# Loop substitutions in an antibody Fv against a Halobacteriales DUF2795 protein

The starting design was an antibody Fv that had no reliably modelled position on its target, a DUF2795 domain-containing protein from Halobacteriales. All structures were predicted, and every effect on binding was computed from them rather than measured.

Target sequence: MGVRPPDSGNSESPDVVEFGIAAVDDRLDLDGLSYPVDVAELREQYGSVEIPYTASGRTTDMTTVLKRVEAREFDSKRELLNELHPVFEEMRASASSSIIGQLRALVPF

Starting design: VH: QVQLVQSGAEVKKPGSSVKVSCKASGGTFSDDPIHWVRQAPGQGLEWIGRILPYKGRTNYNQKFKGRATITADKSTSTAYMELSSLRSEDTAVYYCARRVHPDFDKRTYWGQGTLVTVSS VL: QIQLTQSPSSLSASVGDRVTITCSASSSVNYLYWYQQKPGKAPKAWIYYASKLQSGVPSRFSGSGSGTDYTLTISSLQPEDFATYYCQQPNSSSSTFGGGTKVEIK

Computed backbone of the complex, before any changes:
């Protein structure tokens, strides 16, 4: 009666799939911040925290992420995560493009 | 280069107010938080509050609520700290401090300090 | 408001000594900053993010810790290191400083 899923041949761990704003929420104590909080304070408090930004676990740090945010302060946790989301989207897109570009550079034409 | 220049020393009577200025040069004033810190003679550092000049948002140490007012004038790149209802225990050197965007995690600058003496 | 307790409040040491200063928070903080201050001078930023040295700070200085317990260590004390050291939790709405640790010549 059951249907077997296709054999993928891959082994994955659910514990390594949190990334982007979900990882920020997990690794930073965002509920413990006193809002409004500014980018300077976040960099001072969390700047060296590493954040995976791809499902494969490729990492950045909060200093790199916060330098890309246009806003200088945030009134809430929700606003902070909303402002970070497009930064992580862009970084994931750039990571994919870089891999493809590196592969193309190895092919002589 | 970043520089913070504070107004000169002041002698005040109890019950009066003092307003200390902190003129910033270099960097982007609106993006840099300005903190105010004081140090009584022979004592440690005490945080008063901060302002982000961009929108003028302030935060204060609860100890100073109702007495301290921090403001910024973007047109002159100057921050101010006013302390009212002065008492003798407010005698201290008052400092402004600034972290300069975008390297503010690596660069902190302090003004030279302003001595405020409160005596009868 | 988070209180920071520095220990010791003062110490006497000789050039070449290893010196350790502690800073304990009344509740968990995200990171800690350290400042050096010499008499008659404004404080200087020294360590940020608990463990990162400011530009120009000698490598004999180190910082460590997390949560409530942080340390500043000088591996081999030099004459220019005699100063007062302050810790700070830099929360923008409730920032506080420790009481300071004065490092004096023995």
């Amino acid at each position: 009666m059951g249907v077997r899923p296709p054999d993928s041949g891959n082994s994955e761990s659910p514990d390594v799939v949190e990334f982007g704003i979900a990882a920020v929420d997990d690794r930073l104590d965002l509920d413990g911040l006193s809002y409004p909080v500014d980018v300077a304070e976040l960099r001072e408090q969390y700047g060296s925290v590493e954040i995976p930004y791809t499902a494969s676990g490729r990492t950045t740090d909060m200093t790199t992420v916060l330098k890309r945010v246009e806003a200088r302060e945030f009134d809430s946790k929700r606003e902070l995560l909303n402002e970070l989301h497009p930064v992580f989207e862009e970084m994931r897109a750039s990571a994919s493009s870089s891999i493809i570009g590196q592969l193309r550079a190895l092919v002589p034409f | 280069q970043v520089q913070l220049v504070q107004s000169g020393a002041e002698v005040k009577k109890p019950g009066s107010s003092v307003k200390v200025s902190c003129k910033a040069s270099g960097g982007t004033f609106s993006d840099d938080p300005i903190h105010w810190v004081r140090q009584a003679p022979g004592q440690g550092l005490e945080w008063i509050g901060r302002i982000l000049p961009y929108k003028g948002r302030t935060n204060y140490n609860q100890k100073f609520k109702g007495r301290a007012t921090i403001t910024a004038d973007k047109s002159t790149s100057t921050a101010y700290m006013e302390l009212s209802s002065l008492r003798s225990e407010d005698t201290a050197v008052y400092y402004c401090a600034r972290r300069v965007h975008p390297d503010f995690d690596k660069r902190t600058y302090w003004g030279q300090g302003t001595l405020v003496t409160v005596s009868s | 408001q988070i209180q920071l307790t520095q220990s010791p409040s003062s110490l006497s040491a000789s050039v070449g000594d290893r010196v350790t200063i502690t800073c304990s928070a009344s509740s968990s903080v995200n990171y800690l900053y350290w400042y050096q201050q010499k008499p008659g001078k404004a404080p200087k930023a020294w360590i940020y993010y608990a463990s990162k040295l400011q530009s120009g700070v000698p490598s004999r200085f180190s910082g460590s810790g997390s949560g409530t317990d942080y340390t500043l260590t000088i591996s081999s004390l030099q004459p220019e290191d005699f100063a007062t050291y302050y810790c700070q939790q830099p929360n923008s709405s409730s920032s506080t400083f420790g009481g300071g640790t004065k490092v004096e010549i023995k």

Residues are numbered sequentially along each chain, and those of the binder are marked heavy or light. Each mutant was built from and compared with the working design, the best variant up to that point.

## Heavy D105A and light S92D

This mutant removed a negative charge from CDR-H3 and added one to CDR-L3. Neither heavy Asp105 nor light Ser92 had a known partner on the target. The pair was predicted to be damaging and was dropped. The Fv's placement stayed uncertain, so no contacts explained the result.

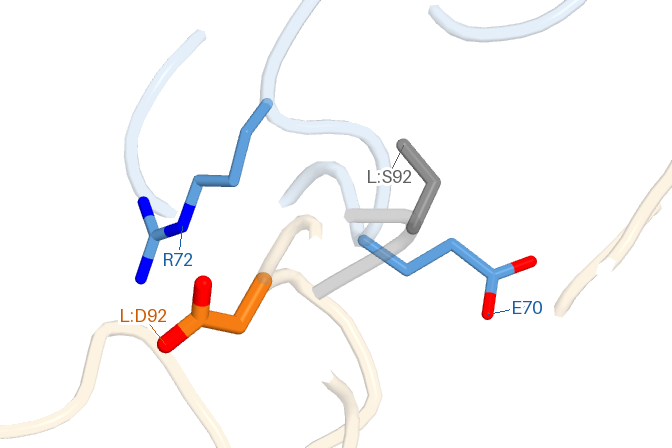
Light S92D near target Glu70 and Arg72, with the old side chain in gray overlaid on the new pose, the new one in orange and target residues in blue. Dashes in these pictures mark polar contacts in a single prediction; a bond that most other predictions lack is treated as absent in the text.

## Heavy K55G and R57Y

In CDR-H2, heavy Lys55 and Arg57, both without assignable contacts, gave up their positive charges for a flexible glycine and an aromatic tyrosine. The mutant underperformed the starting design in silico, and it too lacked a dependable binding mode.

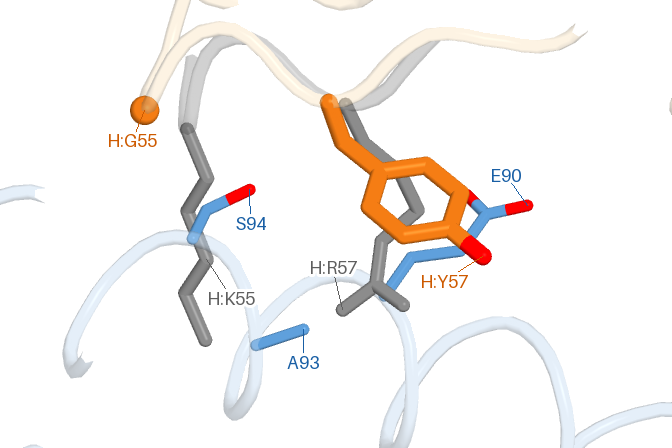
Heavy K55G and R57Y, shown with target Glu90, Ala93 and Ser94.

## Heavy K55Y and light S92R

Tyrosine replaced heavy Lys55, while the small light Ser92 became a long, basic arginine. What the original residues touched was unknown. Predicted affinity was lower, and the modelled complex was too doubtful to suggest why.

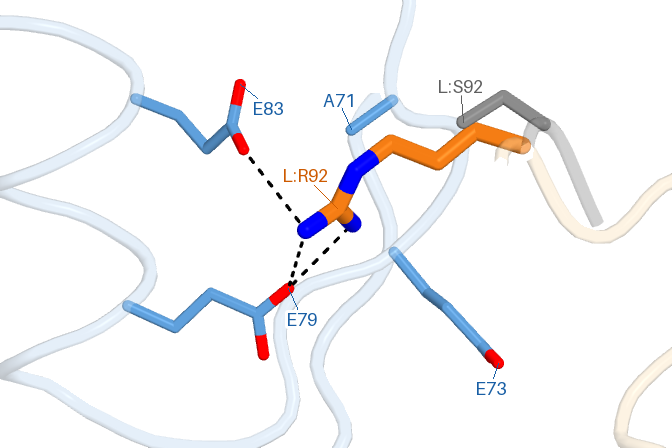
Light S92R, shown with target Ala71, Glu73, Glu79 and Glu83.

## Light Y31K and N91T

Light Tyr31 in CDR-L1 traded its ring for a charged lysine, and light Asn91 in CDR-L3 became a branched threonine. Neither had defined contacts beforehand. Together the substitutions were predicted to be damaging, and the interface remained unresolved.

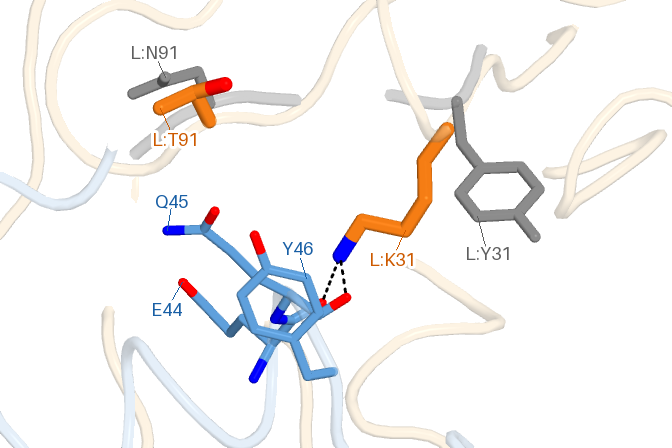
Light Y31K and N91T, shown with target Glu44, Gln45 and Tyr46.

## Heavy L52K and R57K

Lysines took the places of heavy Leu52 and Arg57, whose partners were undetermined, making CDR-H2 more positive. Predicted affinity fell. Although the target is rich in acidic residues, the extra charge did not bring a convincing fit.

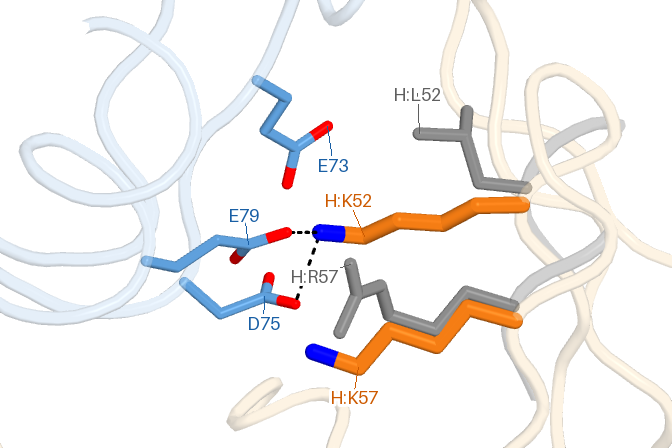
Heavy L52K and R57K, shown with target Glu73, Asp75 and Glu79.

## Heavy R50N and L52W

Heavy Arg50 became a shorter, neutral asparagine and heavy Leu52 a bulky tryptophan, at CDR-H2 positions with no established contacts. This combination underperformed in silico. Without a trustworthy pose, neither the lost charge nor the added bulk could be tied to the result.

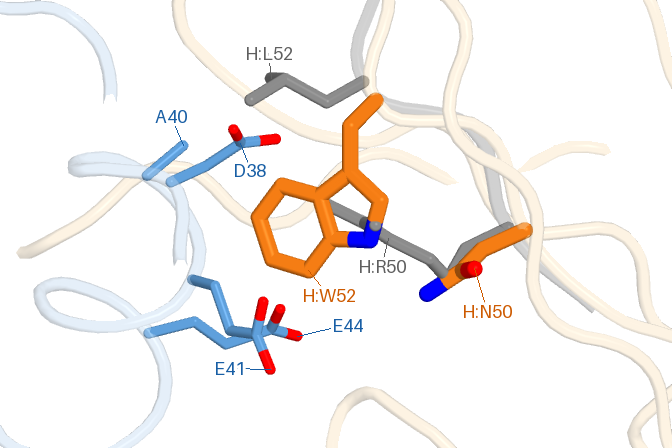
Heavy R50N and L52W, shown with target Asp38, Ala40, Glu41 and Glu44.

## Heavy Y54E and light K52F

Glutamate replaced heavy Tyr54 in CDR-H2, and phenylalanine replaced light Lys52 in CDR-L2. Neither old residue could be placed against the target. The resulting, more negative Fv had lower predicted affinity and still no clear binding site.

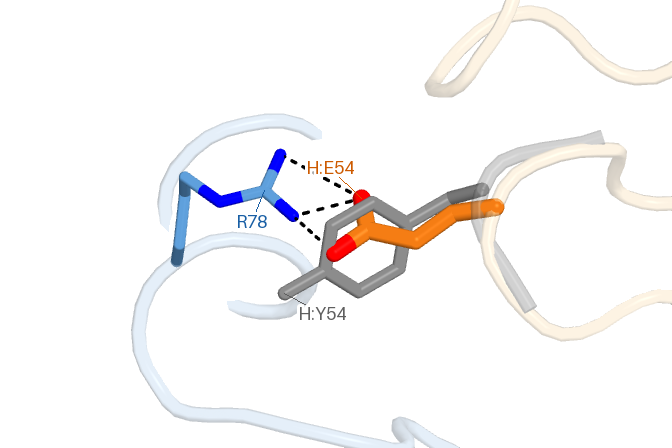
Heavy Y54E, shown with target Arg78.

## Heavy L52K and light Y31D

Heavy Leu52 and light Tyr31, both of unknown role, were exchanged for charged residues. The change was predicted to be damaging. Charged groups cost more to bury than leucine or tyrosine, but the model was too uncertain to show whether that mattered.

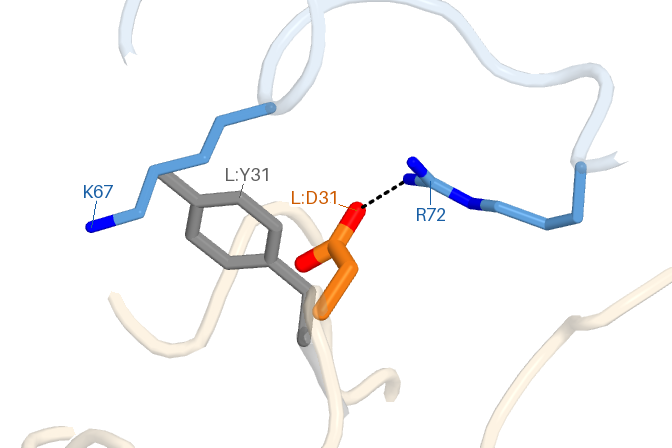
Light Y31D, shown with target Lys67 and Arg72.

## Heavy D31W and Y54D

An aromatic ring replaced the acid of heavy Asp31 in CDR-H1, and an acid replaced the ring of heavy Tyr54. Their earlier contacts were undefined. In silico, the mutant underperformed, with no credible interface to account for it.

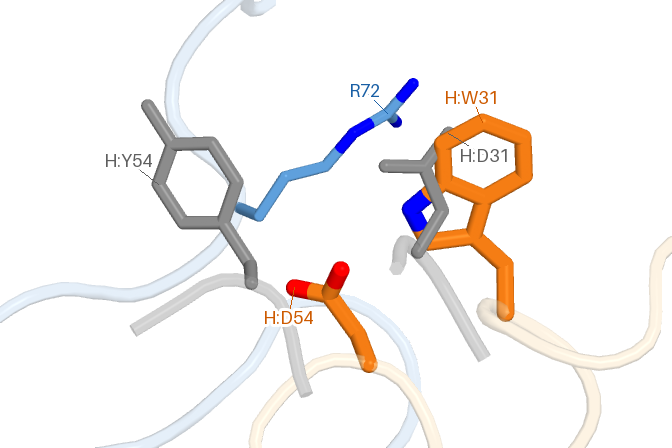
Heavy D31W and Y54D, shown with target Arg72.

## Heavy Y54G and D105G

Heavy Tyr54 and Asp105, neither with an identified partner, both became glycine. Predicted affinity was lower and the pose stayed ambiguous. Glycine may have loosened the loops, though no contact evidence supported that idea.

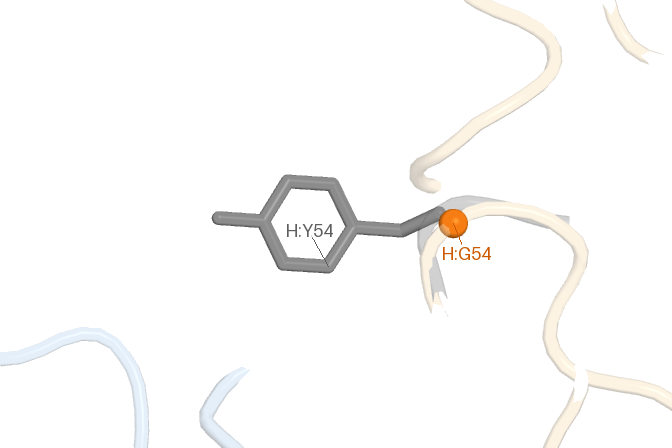
Heavy Y54G, with no target residue close enough to be drawn.

## Heavy L52Y and light Y31K

This mutant enlarged heavy Leu52 to tyrosine and put lysine in place of light Tyr31, with no prior contacts known for either. It underperformed in silico and did not settle on a site. Light Y31K was never made alone, so its own effect was unclear.

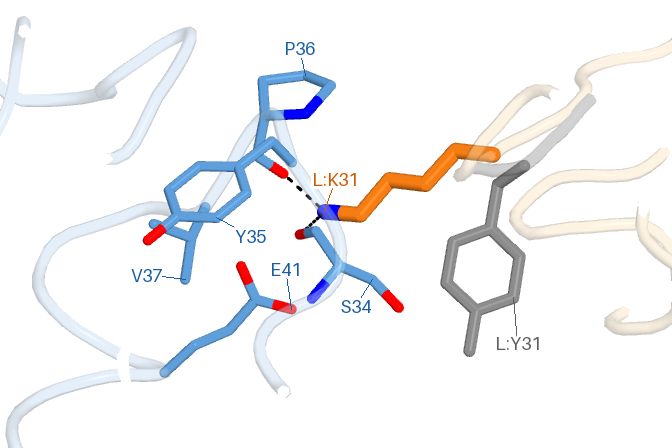
Light Y31K, shown with target Ser34, Tyr35, Pro36, Val37 and Glu41.

## Heavy R57D and light Y49R

The charge of heavy Arg57 was reversed, and light Tyr49 in CDR-L2 became arginine. The starting model gave neither a firm partner. These substitutions were predicted to be damaging, for reasons the poorly defined complex did not reveal.

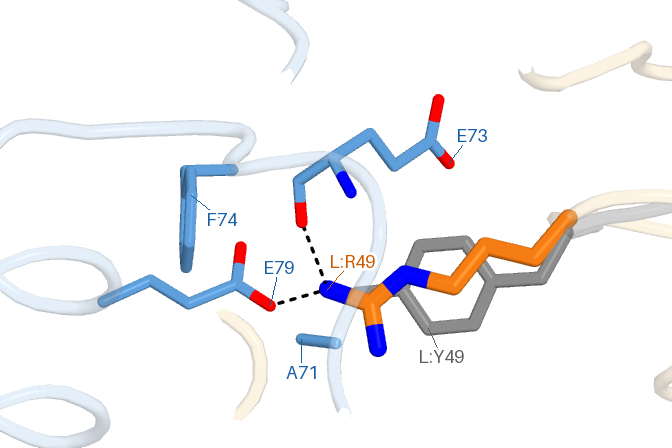
Light Y49R, shown with target Ala71, Glu73, Phe74 and Glu79.

## Heavy F104W and light P90D

Heavy Phe104 in CDR-H3 grew to tryptophan, and the rigid light Pro90 in CDR-L3 became aspartate. Neither had interpretable contacts. Predicted affinity declined and the placement remained doubtful, so the starting Fv was still the working design.

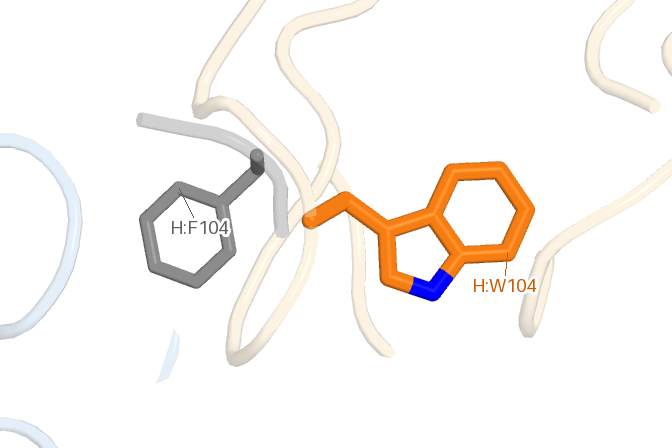
Heavy F104W, with no target residue near enough to appear.

## Heavy Y54V and K55I

The neighbouring heavy Tyr54 and Lys55, whose contacts were unknown, became valine and isoleucine, both branched and hydrophobic. The mutant outperformed the starting design in silico by a wide margin and became the working design.

The Fv now had a well-defined pose. Heavy Val54 rested against target Arg72, and heavy Ile55 against target Arg72 and Glu73. Arginine and glutamate carry their charges on hydrocarbon stems, which compact aliphatic groups may have covered well. Simply removing the ring or the charge seemed a weaker explanation, since mutants with glutamate, aspartate or glycine at heavy 54, or glycine or tyrosine at heavy 55, had underperformed. Those all carried a second substitution, however, and the gain here could be credited only to the pair.

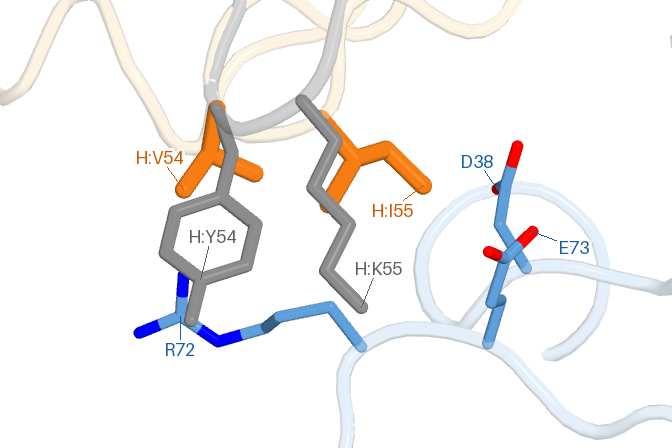
Heavy Y54V and K55I, shown with target Asp38, Arg72 and Glu73.

## Heavy H101Q and light Y31T

Heavy His101 in CDR-H3, which only grazed target Arg43 and Lys67, became glutamine. Threonine replaced light Tyr31, which lay against target Gln45, Tyr46 and Val49 and hydrogen-bonded to target Ser48. The pair was predicted to be advantageous, and both substitutions joined the working design.

Heavy Gln101 packed against target Arg43, while light Thr31 kept contact only with target Gln45. Elsewhere, heavy Arg57 gained packing against target Asp38. The flexible glutamine may have fitted beside the target arginine better than histidine did, or the smaller threonine may have let the Fv sit more comfortably despite the lost contacts. No mutant separated these possibilities.

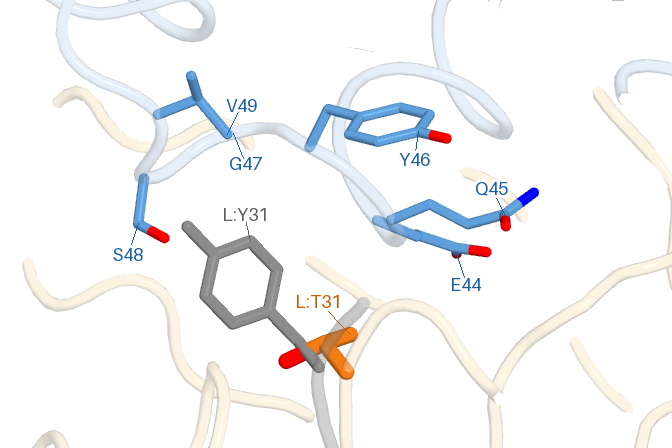
Light Y31T, shown with the target stretch from Glu44 to Val49.

## Heavy I55F and light N30Q

Phenylalanine replaced heavy Ile55, which touched target Arg72 and Glu73. Light Asn30 in CDR-L1, which hydrogen-bonded to target Gln45 and Tyr46 and leaned on the latter, was lengthened to glutamine. Predicted affinity was far lower, and neither substitution was kept.

Heavy Phe55 reached the same partners, but heavy Val54 lost its packing with target Arg72, as did heavy Leu52 with target Ala40. Light Gln30 touched target Gln45, Tyr46 and Val49 without the former hydrogen bonds. New salt bridges, from heavy Arg57 to target Glu73 and heavy Asp105 to target Arg43, did not compensate, nor did a backbone hydrogen bond between heavy Pro102 and target Arg43. The larger ring may have displaced CDR-H2, and the longer amide may have overshot its partners.

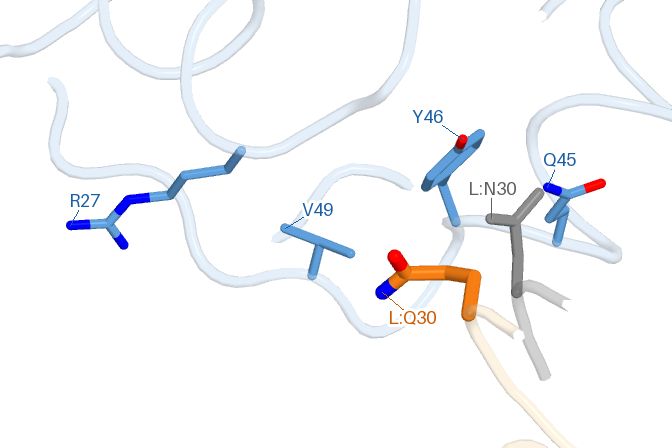
Light N30Q, shown with target Arg27, Gln45, Tyr46 and Val49.

## Light Y33K and Y49D

Light Tyr33 in CDR-L1, hydrogen-bonded to the backbone of target Glu44, became lysine. Aspartate replaced light Tyr49, which hydrogen-bonded to the backbone of target Arg43 and covered target Glu44, Gly47 and Ser48. The mutant underperformed the working design in silico and was set aside.

Light Lys33 formed a salt bridge with target Glu44, but light Asp49 scarcely reached target Ser48. Target Glu44 lost its hydrogen bond with heavy His35 and its packing with heavy Arg99, and light Thr31 came away from target Gln45. Target Glu41 gained a salt bridge with heavy Arg50, plus a hydrogen bond and packing with light Ser93. The new charge pairs were probably a poor exchange for the tyrosines' backbone bonds and the close fit around target Glu44.

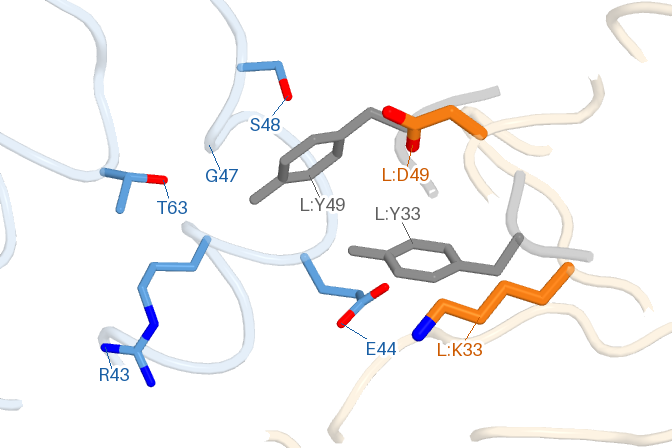
Light Y33K and Y49D, shown with target Arg43, Glu44, Gly47, Ser48 and Thr63.

## The Fv with heavy Y54V, K55I and H101Q and light Y31T

The top-ranked variant carried these four substitutions. Its interface was modelled with confidence, and its predicted affinity was far higher than that of the starting design.

Final design: VH: QVQLVQSGAEVKKPGSSVKVSCKASGGTFSDDPIHWVRQAPGQGLEWIGRILPVIGRTNYNQKFKGRATITADKSTSTAYMELSSLRSEDTAVYYCARRVQPDFDKRTYWGQGTLVTVSS VL: QIQLTQSPSSLSASVGDRVTITCSASSSVNTLYWYQQKPGKAPKAWIYYASKLQSGVPSRFSGSGSGTDYTLTISSLQPEDFATYYCQQPNSSSSTFGGGTKVEIK

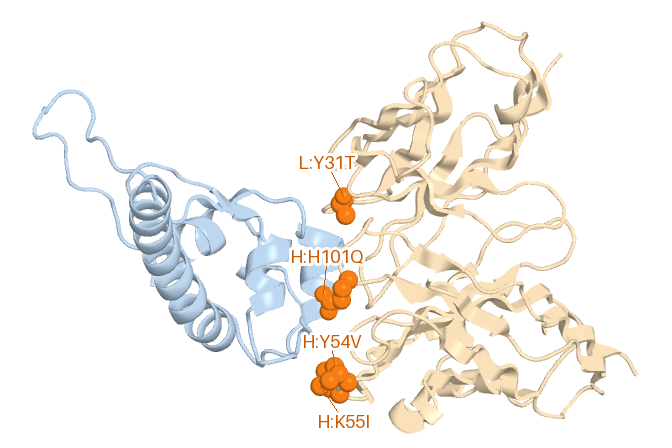
The whole final complex, with the target in pale blue, the binder in pale orange and the side chains that differ from the start as orange spheres.

## What the predictions favored

The favored binder surrounded the target helix from Val39 to Tyr46 and reached the nearby loops. Target Glu44 was central: it formed a salt bridge with heavy Arg99, hydrogen-bonded to heavy His35 and lay against light Pro90. Heavy Arg50 and Arg57 paired with target Asp38, while heavy Arg57 and light Ser92 engaged target Glu41. The acidic heavy Asp31 and Asp103 met target Arg72 and Lys67, respectively, and the nonpolar heavy Pro33 and Leu52 covered target Ala40.

Around that core, the predictions favored branched aliphatic residues at heavy 54 and 55, beside target Arg72 and Glu73, and neutral polar ones at heavy 101 and light 31. They also favored a short amide at light 30 and tyrosines at light 33 and 49 to bond with the target backbone. They disfavored extra bulk at heavy 55 together with a longer side chain at light 30, and charges in place of those tyrosines, even when new salt bridges formed. Because every substitution came with a partner, these preferences apply most firmly to the combinations tried.